User: The target is a bacterial transcription regulator PadR N-terminal domain-containing protein: MIKFFLLKVLYKDKESYGYKIVKRIEELSEGLCRPTESTIYPALEQLKKGGYVEVRKESAGARVKKIYALNESGRSVYRAAAKAYGEIIPLLREAIML

The starting antibody Fv, numbered sequentially along each chain, is: VH: QVQLQESGPGLVKPSETLSLTCTVSGFSIRGYSWHWVRQAPGKGLEWLGVIHGGIVPNYNTPFTSRLTISVDTSKNQFSLKLSSVTAADTAVYYCARNYDGGLLHWGQGTLVTVSS VL: EIVLTQSPDFQSVTPKEKVTITCRASQSVRGSLHWYQQKPDQSPKLLIKHANELASGIPSRFSGSGSGTDFTLTINSLEAEDAATYYCQQSFYFPYTFGQGTKLEIK

Predicted structure:
Amino acid sequence: MIKFFLLKVLYKDKESYGYKIVKRIEELSEGLCRPTESTIYPALEQLKKGGYVEVRKESAGARVKKIYALNESGRSVYRAAAKAYGEIIPLLREAIML
Amino acid sequence: QVQLQESGPGLVKPSETLSLTCTVSGFSIRGYSWHWVRQAPGKGLEWLGVIHGGIVPNYNTPFTSRLTISVDTSKNQFSLKLSSVTAADTAVYYCARNYDGGLLHWGQGTLVTVSS
Amino acid sequence: EIVLTQSPDFQSVTPKEKVTITCRASQSVRGSLHWYQQKPDQSPKLLIKHANELASGIPSRFSGSGSGTDFTLTINSLEAEDAATYYCQQSFYFPYTFGQGTKLEIK
């Protein structure tokens, strides 16, 4: 579920970095999902290794900030996942109503 | 160690369907993206398409009506079908795996000639 | 579609010299540009991923730089085995596209 929110944040915001991604996940989940930077970095690395995100380094004085963005593969899988969730949520609601 | 190997007929008649299979060994086909790339004799590389996680295909624009990429997870294989071929489809066909943004693993390539 | 234009198309180079190959994209591909080496009758071999990250097992004489639209592959001290055709490739937009190739020969 964390990977889906990472895809969603990067899809909507075009690019982002660790702290801002955490804030955006909390906003998009209306406070129900509150990850930390340490929680999102392993998932971002997995998405990078899968070929769905790219990372660039941006200098901020003495610090280096990692900026993440989806490539087209990442955008394509996000659109597919978002469509699938939109199709299955009504079925899950019907199944839960006993 | 990941190895990819293309297989299929080396000669296909015009208007017929070119069909190739890439067999993956040393690694599961699940979870990564799998690509087909071709190279006409003496020419550069041309990306044909991808299948992500065995589910989400994307095809290069000129091929959207003719190309199908599919996965058989039980055989650890993915396949290419290109319909209505012409001499312009004569090329070496490569299968490849994306890892960390690049196409890291490539098959040896197989020449497919389209000729009467 | 993103057009990748390489320069030069061909270069004859003396061993031990520094070689520079450029790749220019028709629009920004950010850092999603990769470099491949291809020898005759062989599959392409990934050299550089993400503009500047050396692929596993590639000698350190190879390096990459650039972002956005302008990218460079550098071979710091050319060796005879580096005679090959080199391609850049972008993965930021579909379709993935390759440059037209740069052929290096040894004098």
């Amino acid at each position: 579920m964390i990977k889906f929110f990472l895809l969603k944040v990067l899809y909507k915001d075009k690019e982002s970095y660790g702290y801002k991604i955490v804030k955006r996940i909390e906003e998009l989940s209306e406070g129900l999902c509150r990850p930390t930077e340490s929680t999102i970095y392993p998932a971002l690395e997995q998405l990078k290794k899968g070929g769905y995100v790219e990372v660039r380094k941006e200098s901020a004085g003495a610090r280096v900030k990692k900026i993440y963005a989806l490539n087209e593969s990442g955008r394509s899988v996000y659109r597919a996942a978002a469509k699938a969730y939109g199709e299955i949520i009504p079925l899950l609601r019907e199944a839960i109503m006993l | 160690q990941v190895q990819l190997q293309e297989s299929g007929p080396g000669l296909v008649k015009p208007s017929e369907t070119l069909s190739l299979t890439c067999t993956v060994s040393g690694f599961s086909i699940r979870g990564y993206s799998w690509h087909w790339v071709r190279q006409a004799p003496g020419k550069g590389l041309e990306w044909l398409g991808v299948i992500h996680g065995g589910i989400v295909p994307n095809y290069n624009t000129p091929f959207t009506s003719r190309l199908t990429i599919s996965v058989d997870t039980s055989k650890n294989q993915f396949s290419l079908k290109l319909s209505s071929v012409t001499a312009a489809d004569t090329a070496v066909y490569y299968c490849a795996r994306n890892y960390d943004g690049g196409l890291l693993h490539w098959g040896q390539g197989t020449l497919v000639t389209v000729s009467s | 579609e993103i057009v990748l234009t390489q320069s030069p198309d061909f270069q004859s180079v003396t061993p031990k010299e520094k070689v520079t190959i450029t790749c220019r994209a028709s629009q920004s591909v950010r850092g999603s540009l990769h470099w491949y080496q291809q020898k005759p009758d062989q599959s392409p071999k990934l050299l550089i991923k993400h503009a500047n990250e050396l692929a596993s097992g590639i000698p350190s004489r190879f390096s990459g730089s650039g972002s956005g639209t302008d990218f460079t592959l550098t071979i710091n001290s050319l060796e005879a085995e580096d005679a090959a055709t080199y391609y850049c490739q972008q993965s930021f937009y579909f379709p993935y596209t390759f440059g037209q190739g740069t052929k290096l020969e040894i004098k």

Advisor: All structures and binding effects here are predictions from modelled interfaces, not measurements.

User: The first candidate is light F94N, in CDR-L3, where the phenylalanine rests against target E72 and S73. Is it predicted to bind less or more avidly than the starting design?

Advisor: Less avidly, so the start remains the current lead. No reliable bound arrangement emerges, but a small polar amide probably cannot replace the ring's broad contact with the target helix.

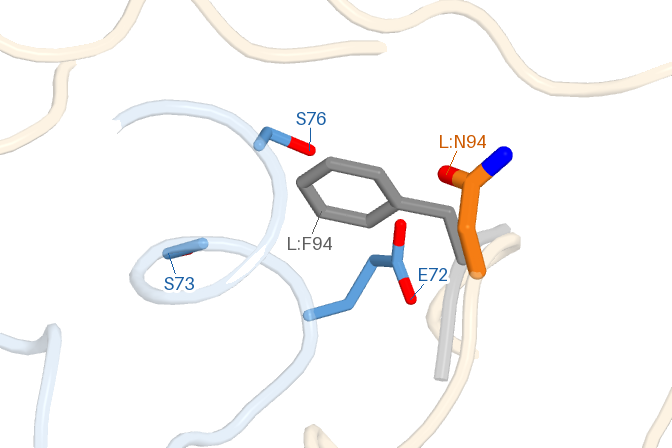
Light F94N is shown by target E72, S73 and S76, with the old side chain gray, the new one orange and target residues blue. The close-ups each come from a single predicted structure, whose polar contacts are dashed; only those that persist from model to model count as bonds in the text.

User: Heavy Y99 lies against target K49, and light S32 hydrogen-bonds to target E54. Light F92 contacts target E54 and N71, with backbone hydrogen bonds to E72 and R75. Any binding penalty from combining heavy Y99I, light S32H and light F92R?

Advisor: Yes, a large predicted penalty. The new contacts are uncertain. Three interface residues change shape and chemistry together, so none can be blamed individually.

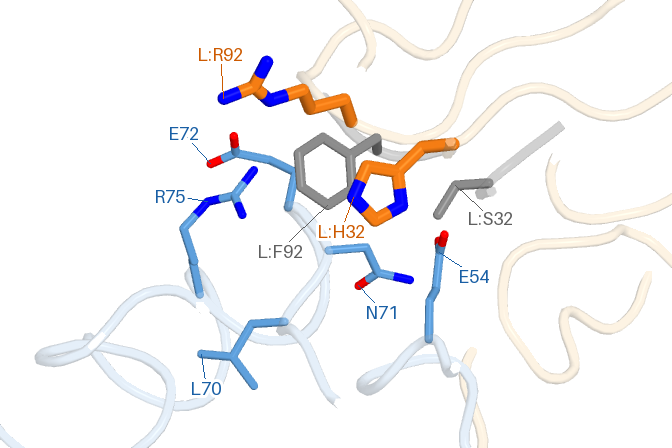
Light F92R and S32H appear with target E54, L70, N71, E72 and R75.

User: Heavy N58, in CDR-H2, hydrogen-bonds to target S76. How's binding affected by N58H?

Advisor: Negatively, in the prediction. The candidate cannot be placed with confidence. Histidine can form hydrogen bonds, but its larger ring may not meet that serine at a suitable angle.

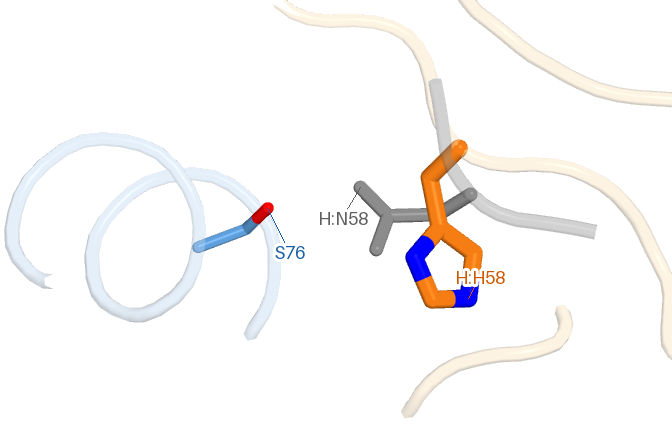
Heavy N58H is shown beside target S76.

User: Next come heavy G101T, light F92Y and light Y93L. Heavy G101 grazes target K48 and G51, light F92 lies on target E54 and N71, and light Y93 brushes target E72 and R75. Is binding less or more avid?

Advisor: Far less avid, as modelled, with no dependable geometry to inspect. Threonine might restrict CDR-H3, or the added hydroxyl might crowd light position 92, but the effects cannot be separated.

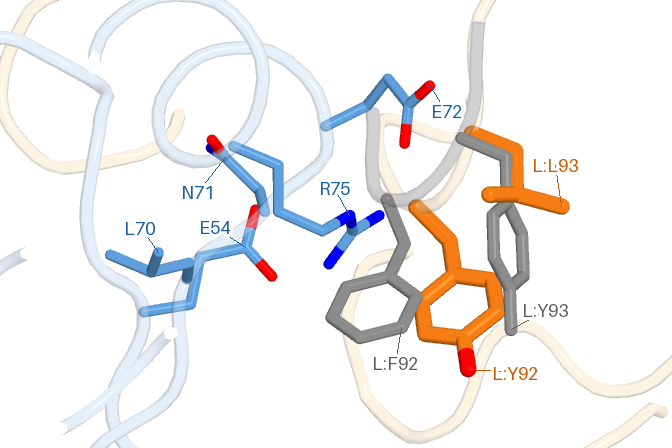
Light F92Y and Y93L appear with target E54, L70, N71, E72 and R75.

User: Any penalty from heavy N58L, replacing the amide that bonds to target S76?

Advisor: Yes, a large one is predicted. The bound structure is unresolved, but leucine is close to asparagine in size and has no side-chain hydrogen bonding, which suggests that polarity matters here.

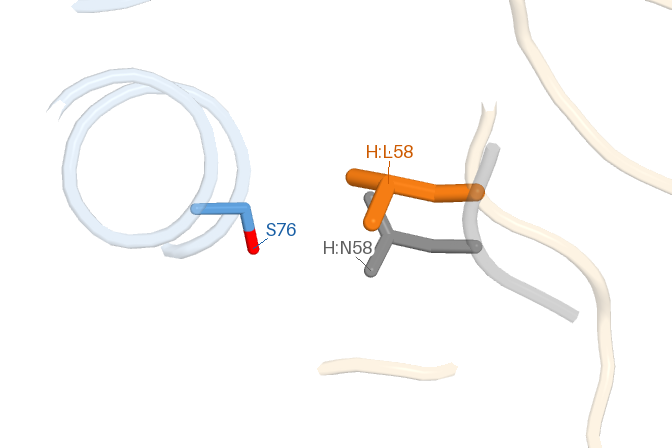
Heavy N58L is shown beside target S76.

User: How's binding affected by heavy N58Y, at that same contact with target S76?

Advisor: Very negatively, by prediction. No trustworthy placement emerges. Tyrosine carries its hydroxyl far from the backbone, so it probably overshoots a partner that a short side chain reaches.

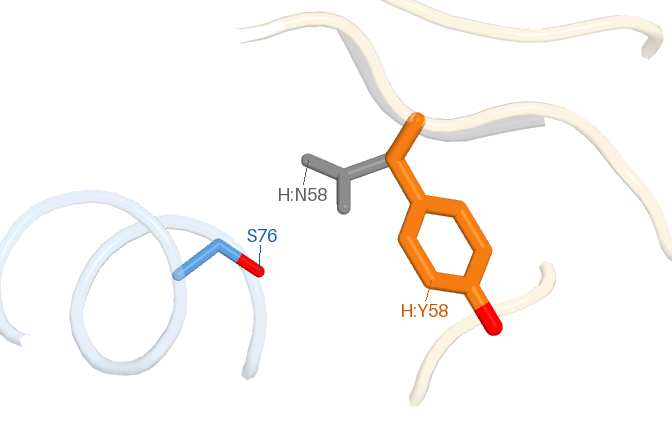
Heavy N58Y is shown beside target S76.

User: Light F92D alone replaces the ring lying on target E54 and N71. Does it bind less or more avidly than the current lead?

Advisor: It is predicted to bind far less avidly. Its contacts are unclear, but aspartate offers little packing surface and would bring negative charge near target E54 and E72, both plausible costs.

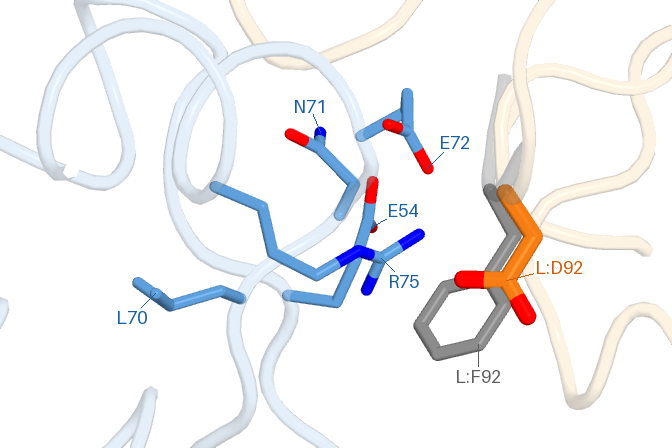
Light F92D appears with target E54, L70, N71, E72 and R75.

User: Heavy D100, in CDR-H3, sits against target K48 and K49, with a salt bridge to K48 and a backbone-to-backbone hydrogen bond to K49. Any penalty from D100I?

Advisor: Yes, a large computed penalty, and no settled binding mode. A hydrophobic side chain branching near the backbone may suit neither the charged surroundings nor the loop's shape.

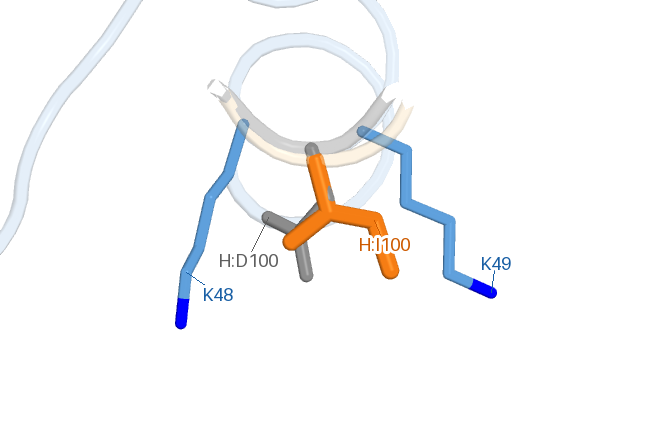
Heavy D100I is shown with target K48 and K49.

User: How's binding affected by heavy D100E, which lengthens the acid paired with target K48?

Advisor: It isn't, really, in the prediction, and the current lead stays. The packing and backbone bond with target K49 persist, but the salt bridge goes and the glutamate nears like-charged target E45. Heavy H52 also loses contact with target Y52. The bridge appears dispensable.

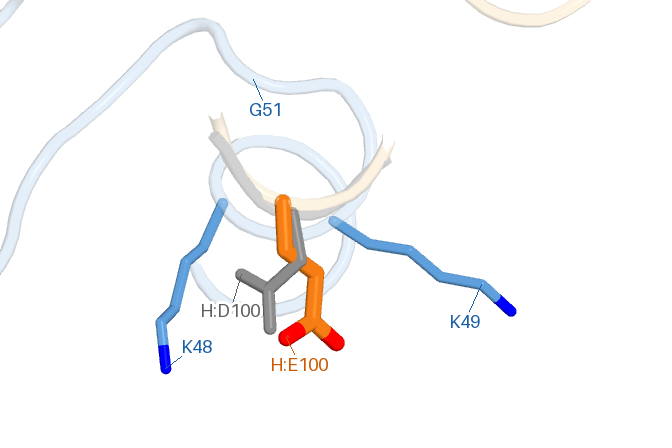
Heavy D100E is shown with target K48, K49 and G51.

User: Heavy D100N removes the charge facing target K48 while keeping the shape. Is binding less or more avid?

Advisor: About equally avid, as computed, so the aspartate stays. Asparagine keeps the backbone bond and packing with target K49 without a salt bridge. A polar residue preserving those contacts seems sufficient.

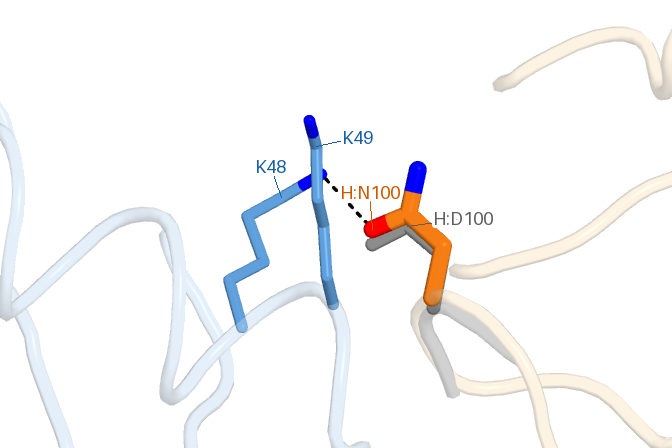
Heavy N100, from the D100N substitution, appears with target K48 and K49.

User: Heavy H52 nestles against target Y52, S73 and V77. Light H50 skims target K48, V53 and E54, and light Y93 skims target E72 and R75. Any penalty from heavy H52L with light H50Y and Y93N?

Advisor: None is predicted, and no bonus either, so they are not kept. Heavy L52 contacts the same residues, light Y50 leans on target E54, and light N93 grazes target E72. Heavy G53 gains a backbone hydrogen bond to target Y52. However, heavy N58 loses its bond to target S76, and light R30 loses its salt bridge to target E15 and its packing against E54. Gains and losses may cancel.

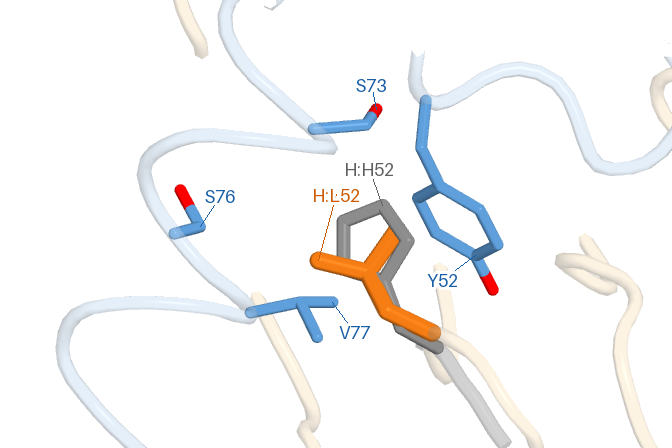
Heavy H52L appears with target Y52, S73, S76 and V77.

User: How's binding affected by heavy H52Y, heavy N58H and light F94H together? The originals touch target Y52, S73 and V77; target S76; and target E72 and S73, respectively.

Advisor: Very negatively, according to the prediction, which leaves the contacts undetermined. Heavy N58H is unfavorable alone and probably contributes, while the other substitutions' shares are unknown.

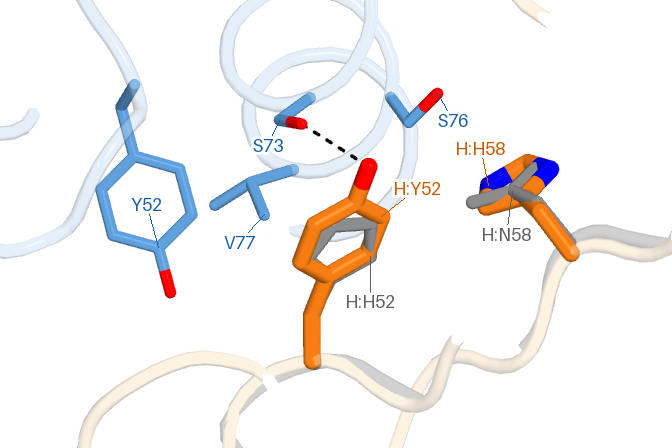
Heavy H52Y and N58H appear with target Y52, S73, S76 and V77.

User: Consider heavy H52N, heavy L103A and light G31K. Heavy H52 meets target Y52, S73 and V77, heavy L103 has no consistent target contact, and light G31's backbone bonds to target E54. Less or more avid?

Advisor: Predicted binding is far less avid. Without a credible complex, the cause stays open. Reduced packing at heavy 52, weaker support for CDR-H3, or a lysine near target R56 could each matter.

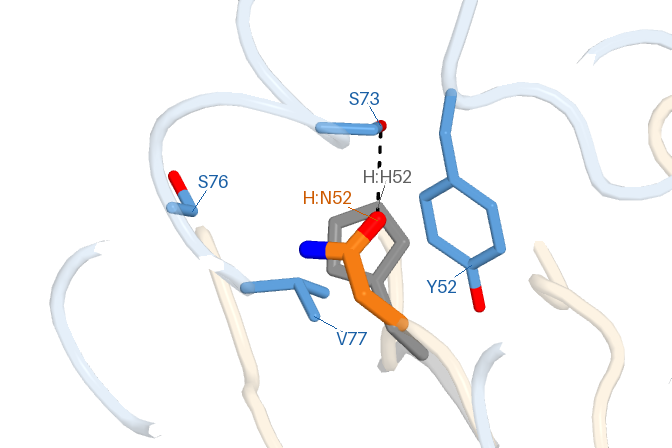
Heavy H52N appears with target Y52, S73, S76 and V77.

User: Any penalty from heavy N58D, which turns the amide bonded to target S76 into an acid?

Advisor: None; it's a predicted bonus, and this candidate becomes the current lead. Aspartate keeps that hydrogen bond, and heavy S33 gains one to target Y52. A carboxylate of the same reach may accept the serine's hydrogen bond more strongly, consistent with the poorer results for bulkier or nonpolar replacements.

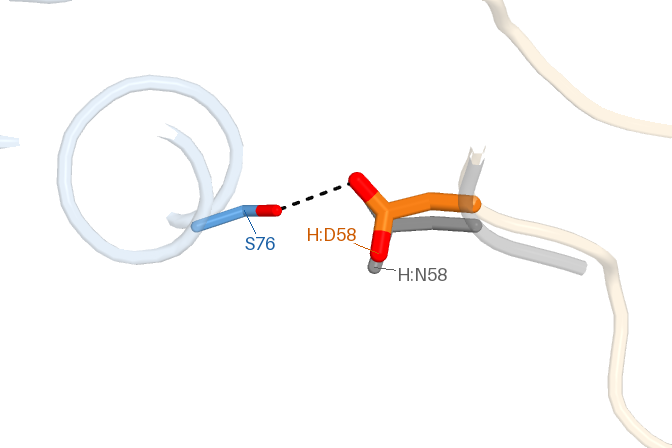
Heavy N58D is shown beside target S76.

User: On that background, how's binding affected by heavy R30S, light G31F and light Y96Q? Heavy R30 makes no lasting target contact, light G31's backbone bonds to target E54, and light Y96 hydrogen-bonds to target S73.

Advisor: Positively, as modelled, and all three join the current lead. Light F31 keeps the backbone bond and adds packing against target R56. Light Q96 only brushes target S73, and heavy S30 has no stable contact. An aromatic ring suits arginine's flat, positive group, a plausible source of the gain, though no candidate isolates it.

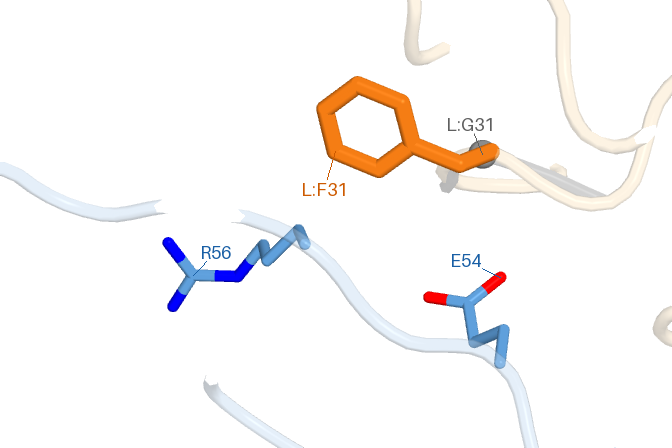
Light G31F is shown with target E54 and R56.

User: Now take light F31Y, F92D and F94L. These phenylalanines engage target E54 and R56; E54, N71, E72 and R75; and E72 and S73, respectively. Is binding less or more avid than the current lead's?

Advisor: Far less avid, by prediction. Light Y31 still meets target R56 but loses the backbone bond to E54. Light D92 retains only its backbone bond to target R75, and light L94 contacts only target E72. Light R30 gives up its salt bridges to target E15 and E54, bonds to the backbone of target L70, and sits near target R75 instead of R56. The light chain's contacts appear to rearrange, with F92D, costly alone earlier, a likely contributor.

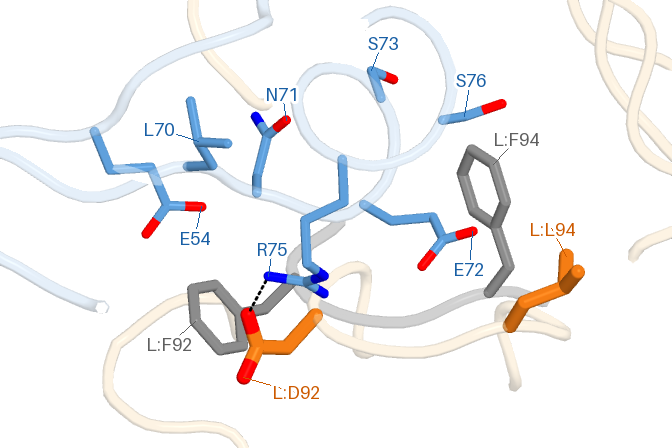
Light F92D and F94L appear with target E54, N71, E72, S73 and R75.

User: Heavy D58 bonds to target S76, heavy Y99 rests on target K49, and light F31 engages target E54 and R56. Any penalty from heavy D58S, heavy Y99F and light F31P?

Advisor: Yes, a large predicted one. Heavy S58 scarcely reaches target S76, while heavy F99 still rests on target K49. Light P31 lies against target E54 and R56, but both it and light S32 lose their backbone bonds to E54. Proline lacks a backbone NH and serine is short, so either could contribute.

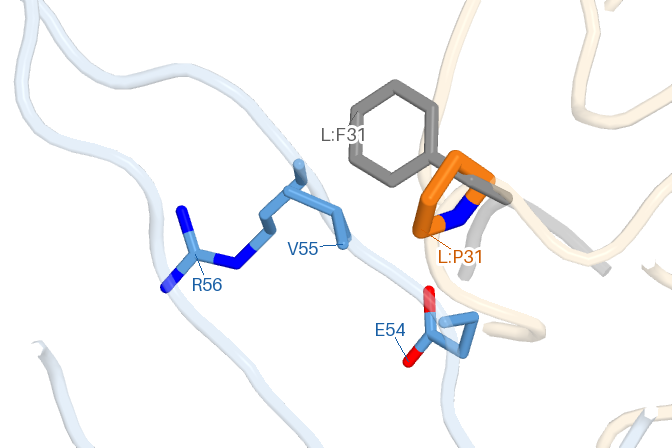
Light F31P is shown with target E54, V55 and R56.

User: Heavy W34, in CDR-H1, has no persistent contact with the target. How's binding affected by W34V?

Advisor: Positively, in the prediction, making this the current lead. Valine has no regular target contact either. Nearby, heavy Y32 gains packing against target K49, while heavy S33 loses its bond to target Y52. The smaller residue may let the loop resettle, but the contacts alone do not explain the gain.

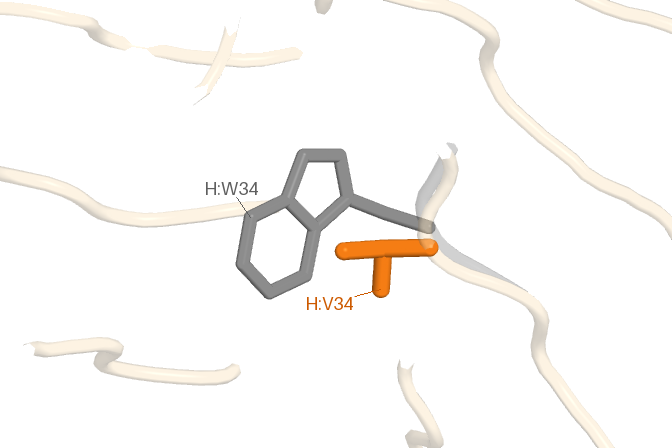
Heavy W34V is shown with no target residue close enough to draw.

User: Which design is best overall?

Advisor: The one carrying heavy R30S, W34V and N58D with light G31F and Y96Q. It is predicted to bind far better than the start, with a confidently modelled interface.

Its sequence is: VH: QVQLQESGPGLVKPSETLSLTCTVSGFSISGYSVHWVRQAPGKGLEWLGVIHGGIVPDYNTPFTSRLTISVDTSKNQFSLKLSSVTAADTAVYYCARNYDGGLLHWGQGTLVTVSS VL: EIVLTQSPDFQSVTPKEKVTITCRASQSVRFSLHWYQQKPDQSPKLLIKHANELASGIPSRFSGSGSGTDFTLTINSLEAEDAATYYCQQSFYFPQTFGQGTKLEIK

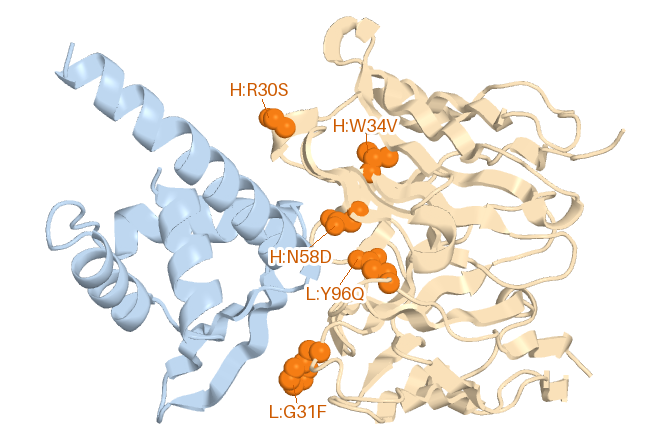
The final complex shows the target in pale blue and the binder in pale orange, with side chains that differ from the start as orange spheres.

User: What does this target want from a binder?

Advisor: On the light chain, the predictions favor aromatic packing combined with backbone hydrogen bonds. Light F92 and F94 cover target E54 and N71 through S73, and light F31 meets target R56, although its benefit is seen only alongside other substitutions. Light F31 and S32 hydrogen-bond to target E54, while positively charged light R30 pairs with target E15 and E54.

On the heavy chain, they favor a short hydrogen-bond acceptor at 58 facing target S76, with aspartate the best tried. Heavy 100 suits a polar residue that keeps the backbone bond to target K49, and its charge seems optional. Heavy Y32 and Y99 supply rings against that lysine, heavy H52 covers target Y52, S73 and V77, and heavy V56 makes a nonpolar contact with target A80. Away from direct contact, valine is favored over tryptophan at heavy 34.

The predictions argue against bulky or nonpolar residues at heavy 58, isoleucine at heavy 100, aspartate at light 92 and asparagine at light 94. Proline at light 31 is probably also best avoided, since it cannot donate the backbone hydrogen bond to target E54.